The target is YhbF from Bacillaceae, possibly a single domain of it.

Target sequence: MKEGKIWTVTRAKVKGIKADCETLHVLGAVTFKQDVQVQRVAVFGQASFHGIVIADQLDNKGVCFIKDTCEIQNVKNMGHLQLKAGRVINVESSGYLKVVQKLESECLTVNGALSGREIMAKEFHCCLSANSSIQKLIADKIIVERARGTFSLLKKKLKCERIVGKTLSLSYTEANEVEGDEVFIGPSCSIHTLRYTKNYTIDPVSTVQHIIKIGEDI

Starting minibinder: DEMTMEELVKKIKKLLKEGDPKNIKEIRKLLRKLAIQIGEESMDKNPDATKQFIKMYAKLQMKLFKQ

Co-folded model of the target and the binder:
């Protein structure tokens, strides 16, 4: 009885989704030409979504390209996921996540590699196990730390042009500009300009070239 | 002790051919490493340079799912 609400797709091009589809399983190399609105998307092969994607859950173990916007409640990525732009409330990525334009999130957790132009969140947590690169990272709380259980610690870093937030805890991070209210600079950081409103600390093995106190925004 | 993307693919293929359910956890671990390395390479190079590995990664995931 539940099988009628699950659509398993293995073929090359799909122009529309069945009206009663709740769950979309992608097992082959599939291109979706139209907008997709379902409860769940599970990708094991390669999915290319050319229209808007609206879902409660997207689980990617394979390869997934979302080439238009998306509005998704939860994303769990263990494979290769590329997003153009959109809003995803909760993101967990242990694979590779690429954000071509802008991702707006509430909670974004990365234990793999992330490449993005603009990322906005309430909470951002990166456990470095690979190199990551973000042009602009904006979040209320930002934590960048070393991944647990890996001893290949050399040379894995987060590179950003600009980091903006309220409470920042950065380690193994290279950034041009960092701005926050309370900023903890942990080990192995290289920052050109740090702007803060309340306080900061800097680990002895990190470098911050310019430190500027700015006005408080209550 | 990092394996190259080619070495990862070879080892995953070997383990998949064996068809032993006990290898599933190791295969998933290797696939995760492959996905990350493909992503890292695409950040440093032209994305087209890793396109073959992205397709291979998807095929290997499908083979694991079908077991």
């Amino acid at each position: 009885m539940k099988e009628g609400k699950i659509w398993t797709v293995t073929r090359a091009k799909v122009k529309g989704i069945k009206a009663d589809c709740e769950t979309l399983h992608v097992l082959g190399a599939v291109t979706f030409k139209q907008d997709v609105q379902v409860q769940r998307v599970a990708v094991f092969g390669q999915a290319s979504f050319h229209g808007i994607v609206i879902a409660d859950q997207l689980d990617n173990k394979g390869v997934c390209f979302i080439k238009d916007t998306c509005e998704i409640q939860n994303v769990k990525n263990m494979g290769h996921l590329q997003l153009k732009a959109g809003r995803v409330i909760n993101v967990e990525s242990s694979g590779y996540l690429k954000v071509v334009q802008k991702l707006e999130s509430e909670c974004l957790t990365v234990n793999g590699a992330l490449s993005g132009r603009e990322i906005m969140a309430k909470e951002f947590h990166c456990c470095l196990s690979a190199n990551s690169s973000i042009q602009k990272l904006i979040a209320d709380k930002i934590i960048v730390e070393r991944a647990r259980g890996t001893f290949s610690l050399l040379k894995k870093k987060l590179k950003c042009e600009r980091i903006v937030g309220k409470t920042l805890s950065l380690s193994y991070t290279e950034a041009n500009e960092v701005e926050g209210d309370e900023v903890f600079i942990g080990p192995s950081c290289s920052i050109h300009t740090l702007r803060y409103t309340k306080n900061y600390t800097i680990d002895p093995v990190s470098t911050v070239q310019h430190i500027i106190k700015i006005g408080e925004d209550i | 002790d990092e394996m190259t993307m080619e070495e990862l693919v070879k080892k995953i293929k070997k383990l998949l051919k064996e068809g032993d359910p006990k290898n599933i956890k190791e295969i998933r671990k290797l696939l995760r490493k492959l996905a990350i390395q493909i992503g890292e390479e695409s950040m440093d190079k032209n994305p087209d340079a890793t396109k073959q590995f992205i397709k291979m990664y998807a095929k290997l995931q499908m083979k694991l799912f079908k077991q």

Every structure and every change in binding described here is a computer model's prediction, not a measurement.

What happens when the binder's arginine 32 is mutated to lysine? From helix 2, the arginine hydrogen-bonds to the backbone of target Ser94 and Asn111. The mutation is expected to hurt. Lysine only grazes Ser94, though binder Met43 picks up target Ser132. The charge is unchanged, so arginine's longer reach and broad, flat tip may be what matters.

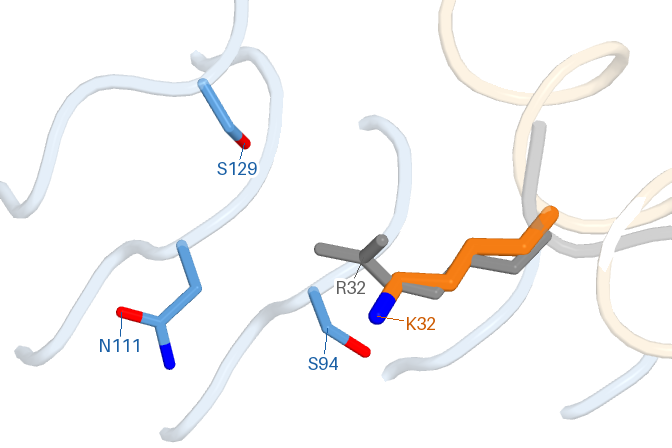
Arginine 32 to lysine near target Ser94, Asn111 and Ser129, with the old side chain gray, the new one orange and target residues blue. Each close-up shows one of several predicted models, with close polar atoms joined by dashes; the text follows the consensus of the predictions, so the two can differ.

How does alanine 58 to leucine fare in helix 3, where the alanine just brushes target Phe44, Gly45, Gln46 and Val63? Predicted affinity is about the same, so the starting design remains the incumbent, the best so far. Leucine settles against Gly45, Gln46 and Val63, and binder Gln61 trades its hydrogen bond to target Lys61's backbone for one to Phe44's. However, binder Tyr57 leaves target Gly79, and binder Arg28 nears the similarly positive Lys61. Gains and losses plausibly cancel.

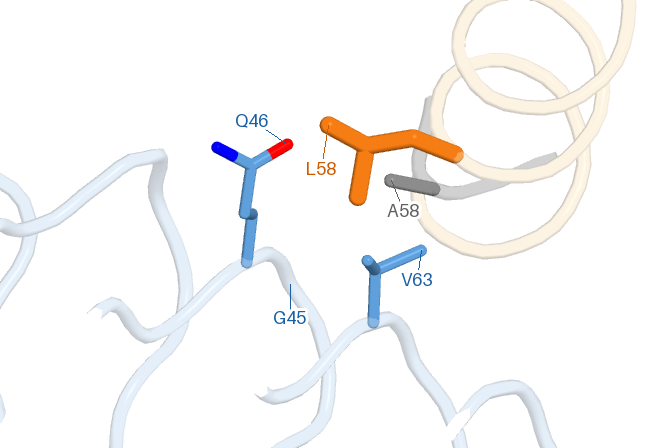
Alanine 58 to leucine beside target Gly45, Gln46 and Val63.

What about glutamine 61 to phenylalanine, also in helix 3? The glutamine rests against target Lys61 and hydrogen-bonds to its backbone. This variant ranks lower. The ring lies against target Phe44 and Lys61 but cannot form that bond, and the added nonpolar contact apparently does not compensate.

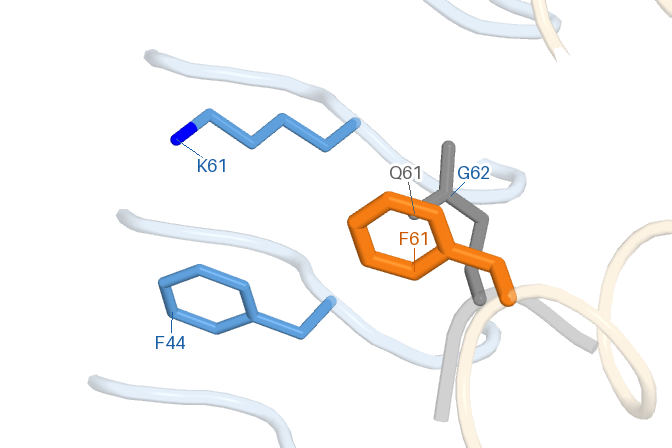
Glutamine 61 to phenylalanine with target Phe44, Lys61 and Gly62.

What does isoleucine 54 to glutamine do, given that this helix 3 residue sits against target Val63 and His80? The design is predicted to bind more weakly. Glutamine hydrogen-bonds to His80 but gives up the packing, which suggests that this patch prefers a hydrophobic side chain to a polar partner.

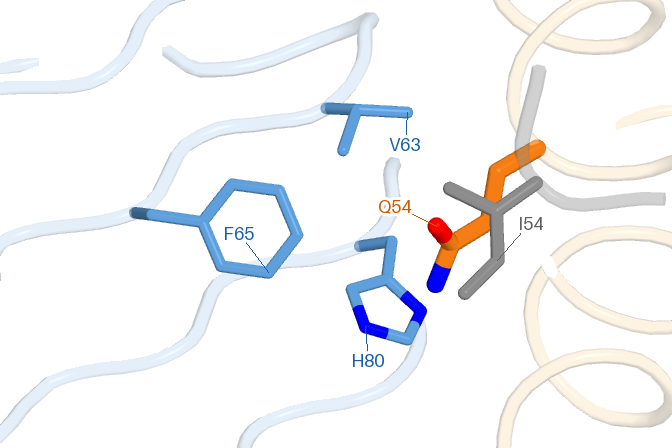
Isoleucine 54 to glutamine near target Val63, Phe65 and His80.

And alanine 58 to glycine, which removes the methyl group lightly touching target Phe44, Gly45, Gln46 and Val63? The result is inferior by the score. Glycine keeps only faint contact with Phe44 and Val63. Even a methyl probably fills useful space here, and glycine also tends to destabilize helices.

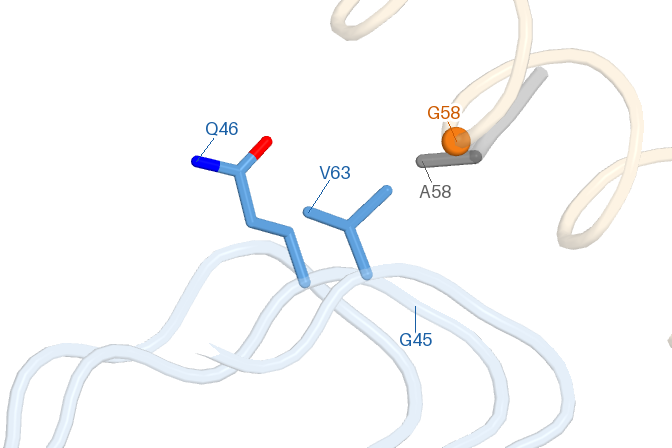
Alanine 58 to glycine beside target Gly45, Gln46 and Val63.

What comes of pairing tyrosine 57 to leucine with methionine 62 to glutamate in helix 3? The tyrosine hydrogen-bonds to the backbone of target Lys61 and lies on Gly62, Val63 and Gly79, while the methionine covers target Leu27, Phe44 and Gly45. The pair is predicted to bind more tightly and becomes the incumbent.

Leu57 contacts just Val63, and Glu62 rests on Leu27 while hydrogen-bonding to the backbone of target Gly28. Binder Ala58 now presses on Gly45 and Val63, and binder Gln61 on Phe44. The helix may be seating more closely, but neither mutation can be credited separately.

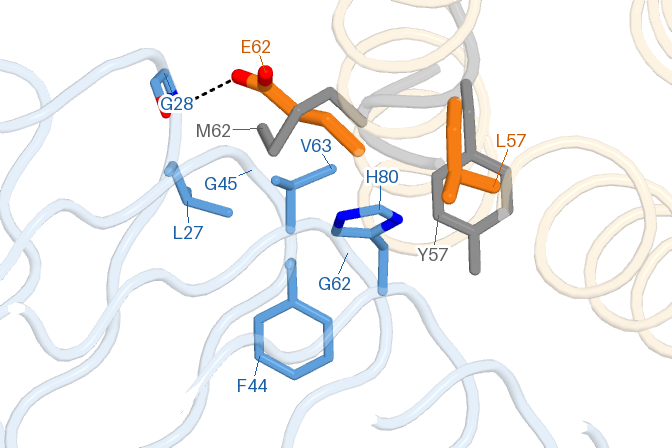
Tyrosine 57 to leucine and methionine 62 to glutamate among target Leu27, Gly28, Phe44, Gly45, Gly62, Val63 and His80.

How does this incumbent respond to arginine 32 to glutamine together with glutamine 61 to arginine? Binder Arg32 now leans on target Ser94, and binder Gln61 contacts target Phe44, Lys61 and Gly62, keeping its bond to the Lys61 backbone. Predicted affinity is far lower.

The binder shifts, putting Gln32 on target Met78 and Arg61 on target Leu27. Binder Phe53 and Ile54 find new contacts, but binder Arg28 approaches the positive Lys61, and binder Glu40 loses its hold on target Ala130, Asn131 and Lys156. Losing that anchor, salt bridge included, is a likely cost, though either mutation could be responsible.

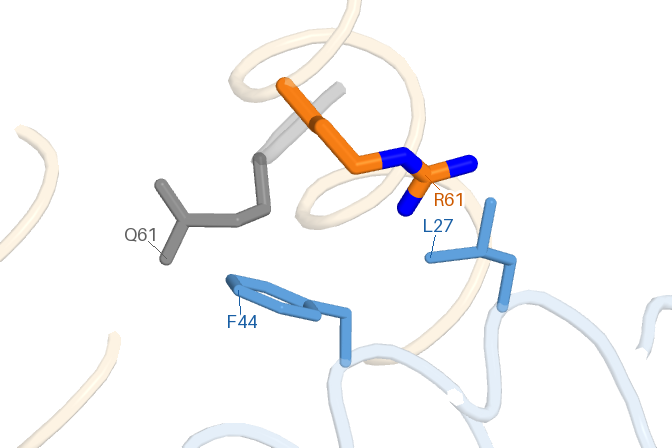
Glutamine 61 to arginine near target Leu27 and Phe44, with the old binder superimposed on the new pose.

What does arginine 32 to lysine do alone in this background, where the arginine lies against target Ser94? It ranks below the incumbent. Lysine contacts target Met78 instead. Arginine's original hydrogen bonds are already absent here, so its advantage probably owes something to shape.

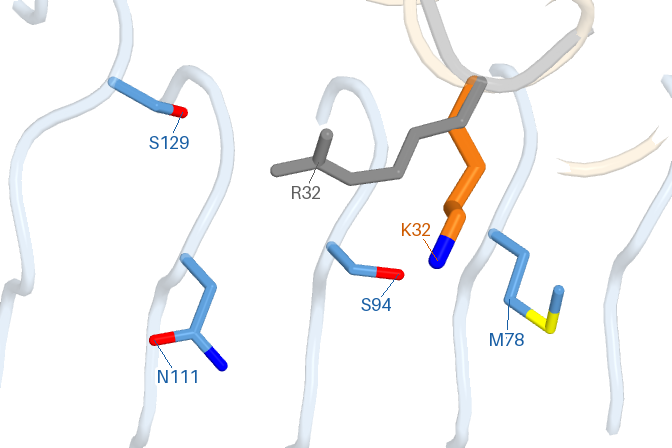
Arginine 32 to lysine with target Met78, Ser94, Asn111 and Ser129.

Suppose the binder takes both isoleucine 36 to phenylalanine and phenylalanine 65 to leucine: what follows? The isoleucine, in helix 2, lies on target Gly95 and Gly112, and the phenylalanine, in helix 3, on target Leu27 and Phe44. The combination is far inferior by the score, and the model cannot place the binder reliably. A ring might crowd the glycine surface, or leucine might cover too little of the hydrophobic patch, but this round cannot separate the two.

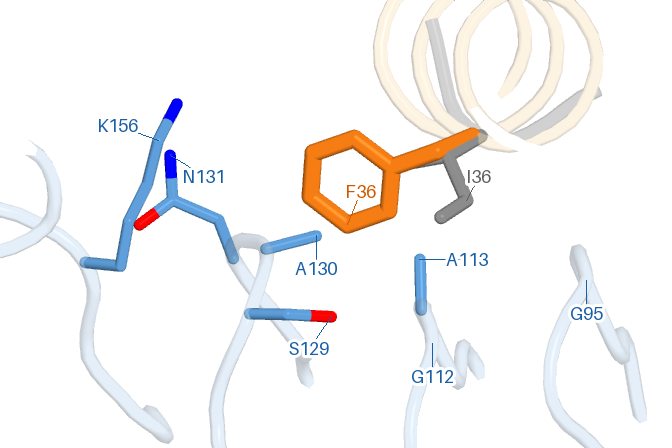
Isoleucine 36 to phenylalanine near target Gly95, Gly112, Ala113 and Lys156, with the variant overlaid on the earlier design's pose.

What does alanine 58 to leucine do now that the alanine sits against target Gly45, Gln46 and Val63? It is expected to hurt badly, and no dependable binding arrangement emerges. The same mutation was neutral in the starting design, so the closer fit since gained seems to leave no room for leucine.

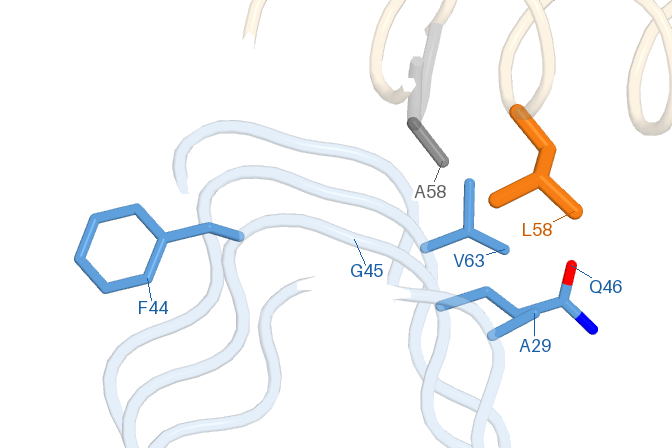
Alanine 58 to leucine among target Ala29, Phe44, Gly45, Gln46 and Val63.

Does glutamate 2 to aspartate matter, in a binder loop that only skims target Leu153? The ranking is essentially unchanged, and the incumbent stays. Aspartate makes no lasting target contact, but it keeps the charge, and there was probably little to lose.

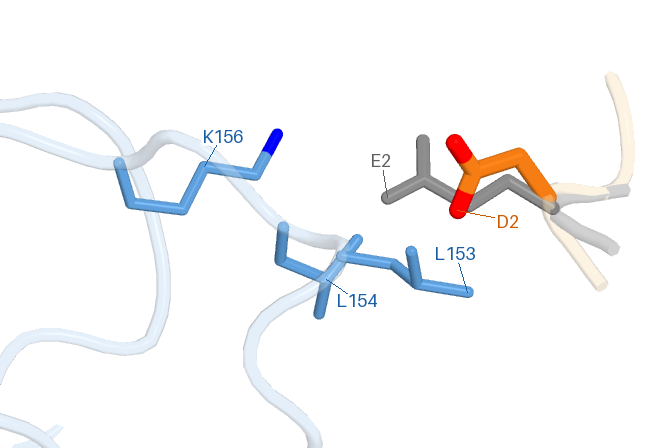
Glutamate 2 to aspartate near target Leu153, Leu154 and Lys156.

How about methionine 43 to isoleucine, where the helix 2 methionine reaches target Ser115? Predicted affinity is lower. Isoleucine keeps Ser115 and adds target Tyr96, so the contacts do not explain the drop. Its rigid, branched shape may fit less comfortably than flexible methionine.

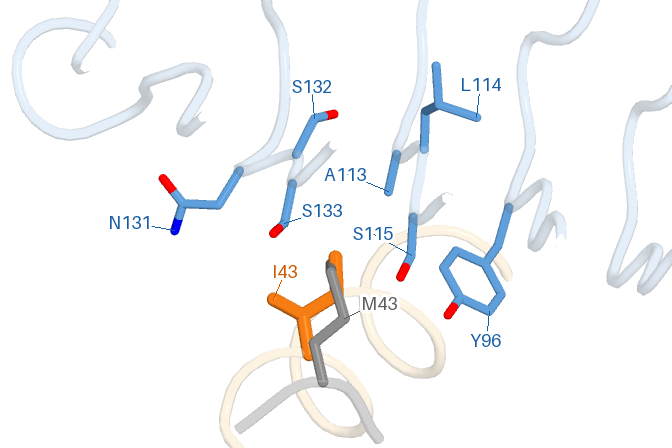
Methionine 43 to isoleucine with target Tyr96, Ser115, Asn131 and Ser132.

What is the effect of glutamine 61 to phenylalanine on this incumbent, whose glutamine touches target Phe44, Lys61 and Gly62 and bonds to the Lys61 backbone? The variant is predicted to bind much more weakly. The ring lies on target Lys61, Gly62 and Gly79, without the Phe44 contact or the hydrogen bond, and binder Glu62 comes off target Leu27. In both backgrounds, a slim polar side chain appears to suit this spot better than a ring.

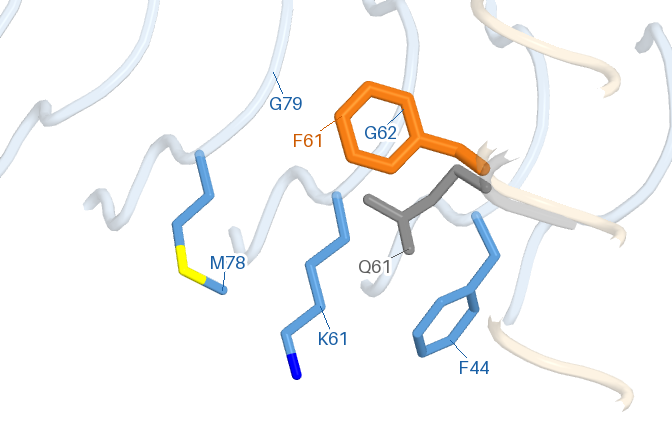
Glutamine 61 to phenylalanine among target Phe44, Lys61, Gly62, Met78 and Gly79.

What if glutamine 61 to arginine is combined with glutamate 62 to tryptophan? The glutamine holds the same target Phe44, Lys61 and Gly62, while the glutamate lies on target Leu27 and bonds to the Gly28 backbone. This design ranks far lower, and its position on the target is uncertain. Added bulk or a positive charge near Lys61 could be the cause, though neither mutation is isolated.

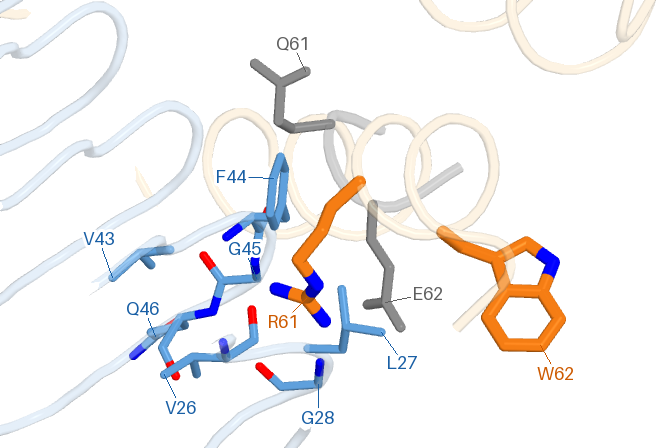
Glutamine 61 to arginine and glutamate 62 to tryptophan near target Leu27, Gly28, Phe44 and Gly45, with the variant overlaid on the earlier design's pose.

What does asparagine 46 to glycine do in the loop between binder helices 2 and 3, where the asparagine has no stable target contact? It is expected to help, and is carried forward. Glycine makes no lasting contact either, but binder Glu62 gains a backbone-to-backbone hydrogen bond with target Phe44. The effect is presumably indirect, with a more pliable turn letting the helices settle.

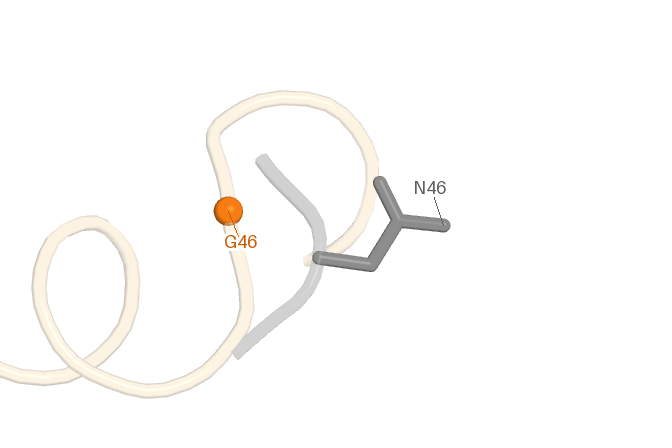
Asparagine 46 to glycine, with no target residue close enough to draw.

With that loop changed, how does arginine 32 to lysine fare, the arginine still resting on target Ser94? It is inferior by the score. Lysine touches both Ser94 and target Met78, so lost contact is no explanation. Across these backgrounds, positive charge alone seems unable to replace arginine.

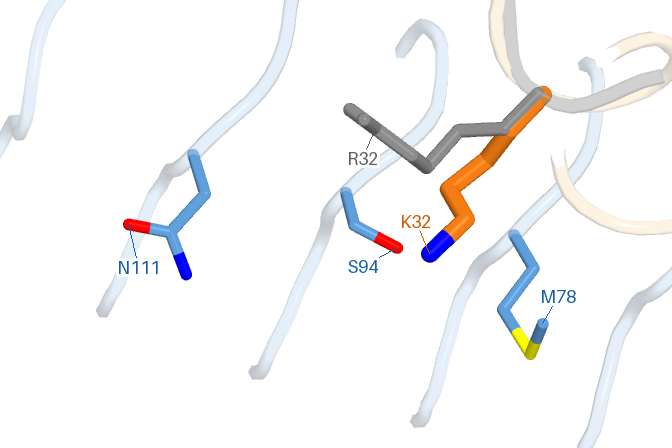
Arginine 32 to lysine beside target Met78, Ser94 and Asn111.

And serine 42 to glutamate, at a helix 2 position with no persistent target contact? Predicted affinity is higher, making this the new incumbent. Glutamate forms a salt bridge with target Lys98, while binder Glu40 gains packing on target Asn131 and binder Met43 on Ser132. The longer, acidic side chain likely reaches a charge that serine could not use.

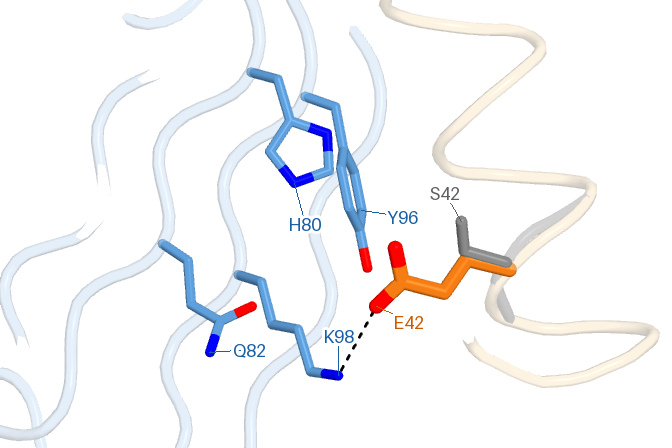
Serine 42 to glutamate with target His80, Gln82, Tyr96 and Lys98.

What results from alanine 35 to asparagine along with alanine 58 to methionine? Binder Ala35, in helix 2, sits on target Gly79, and binder Ala58 on target Gly45, Gln46 and Val63. The pair is predicted to bind far more weakly.

Asn35 keeps Gly79 and hydrogen-bonds to target His80, Met58 contacts Gln46 and Val63 with a backbone hydrogen bond to the former, and binder Glu42 and Met43 add contacts. Yet binder Ile54 loses target Val63, and binder Gln61 loses target Phe44 and Lys61. The larger side chains may prop helix 3 away, which fits the earlier crowding at position 58, although the blame cannot be divided.

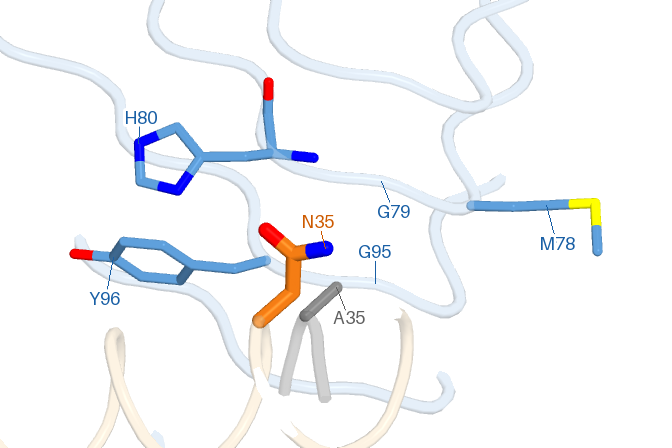
Alanine 35 to asparagine among target Met78, Gly79, His80, Gly95 and Tyr96.

The best design overall carries tyrosine 57 to leucine, methionine 62 to glutamate, asparagine 46 to glycine and serine 42 to glutamate. It ranks far above the start, and its interface is modelled with confidence.

Final sequence: DEMTMEELVKKIKKLLKEGDPKNIKEIRKLLRKLAIQIGEEEMDKGPDATKQFIKMLAKLQEKLFKQ

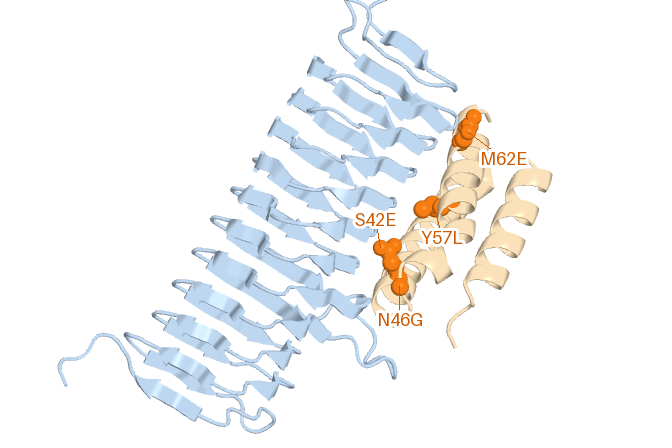
The whole final complex, with the target pale blue, the binder pale orange and side chains that differ from the start as orange spheres.

On binder helix 2, the predictions favor arginine over lysine at 32, by target Ser94, and methionine over isoleucine at 43, by target Ser115 and Ser132. Acidic side chains answer the target's lysines: binder Glu42 pairs with Lys98, while binder Glu40 and Glu2, in its loop, pair with Lys156. Binder Ala35 and Ile36 lie on the target's glycines and were enlarged only in double mutants, both ranking far lower.

On helix 3, the predictions favor hydrophobic Ile54 and small Ala58 against target Val63, glutamine at 61 between target Phe44 and Lys61, and the Leu57 and Glu62 pair, with Glu62 bonding to exposed target backbone. Binder Phe65 covers target Leu27 and Phe44, though it was never varied alone, and glycine is preferred in the connecting loop at 46. The changes they disfavor are glutamine at 54, a ring at 61, glycine at 58 or bulk there once the helix is closely seated, and new contacts bought at the expense of existing packing.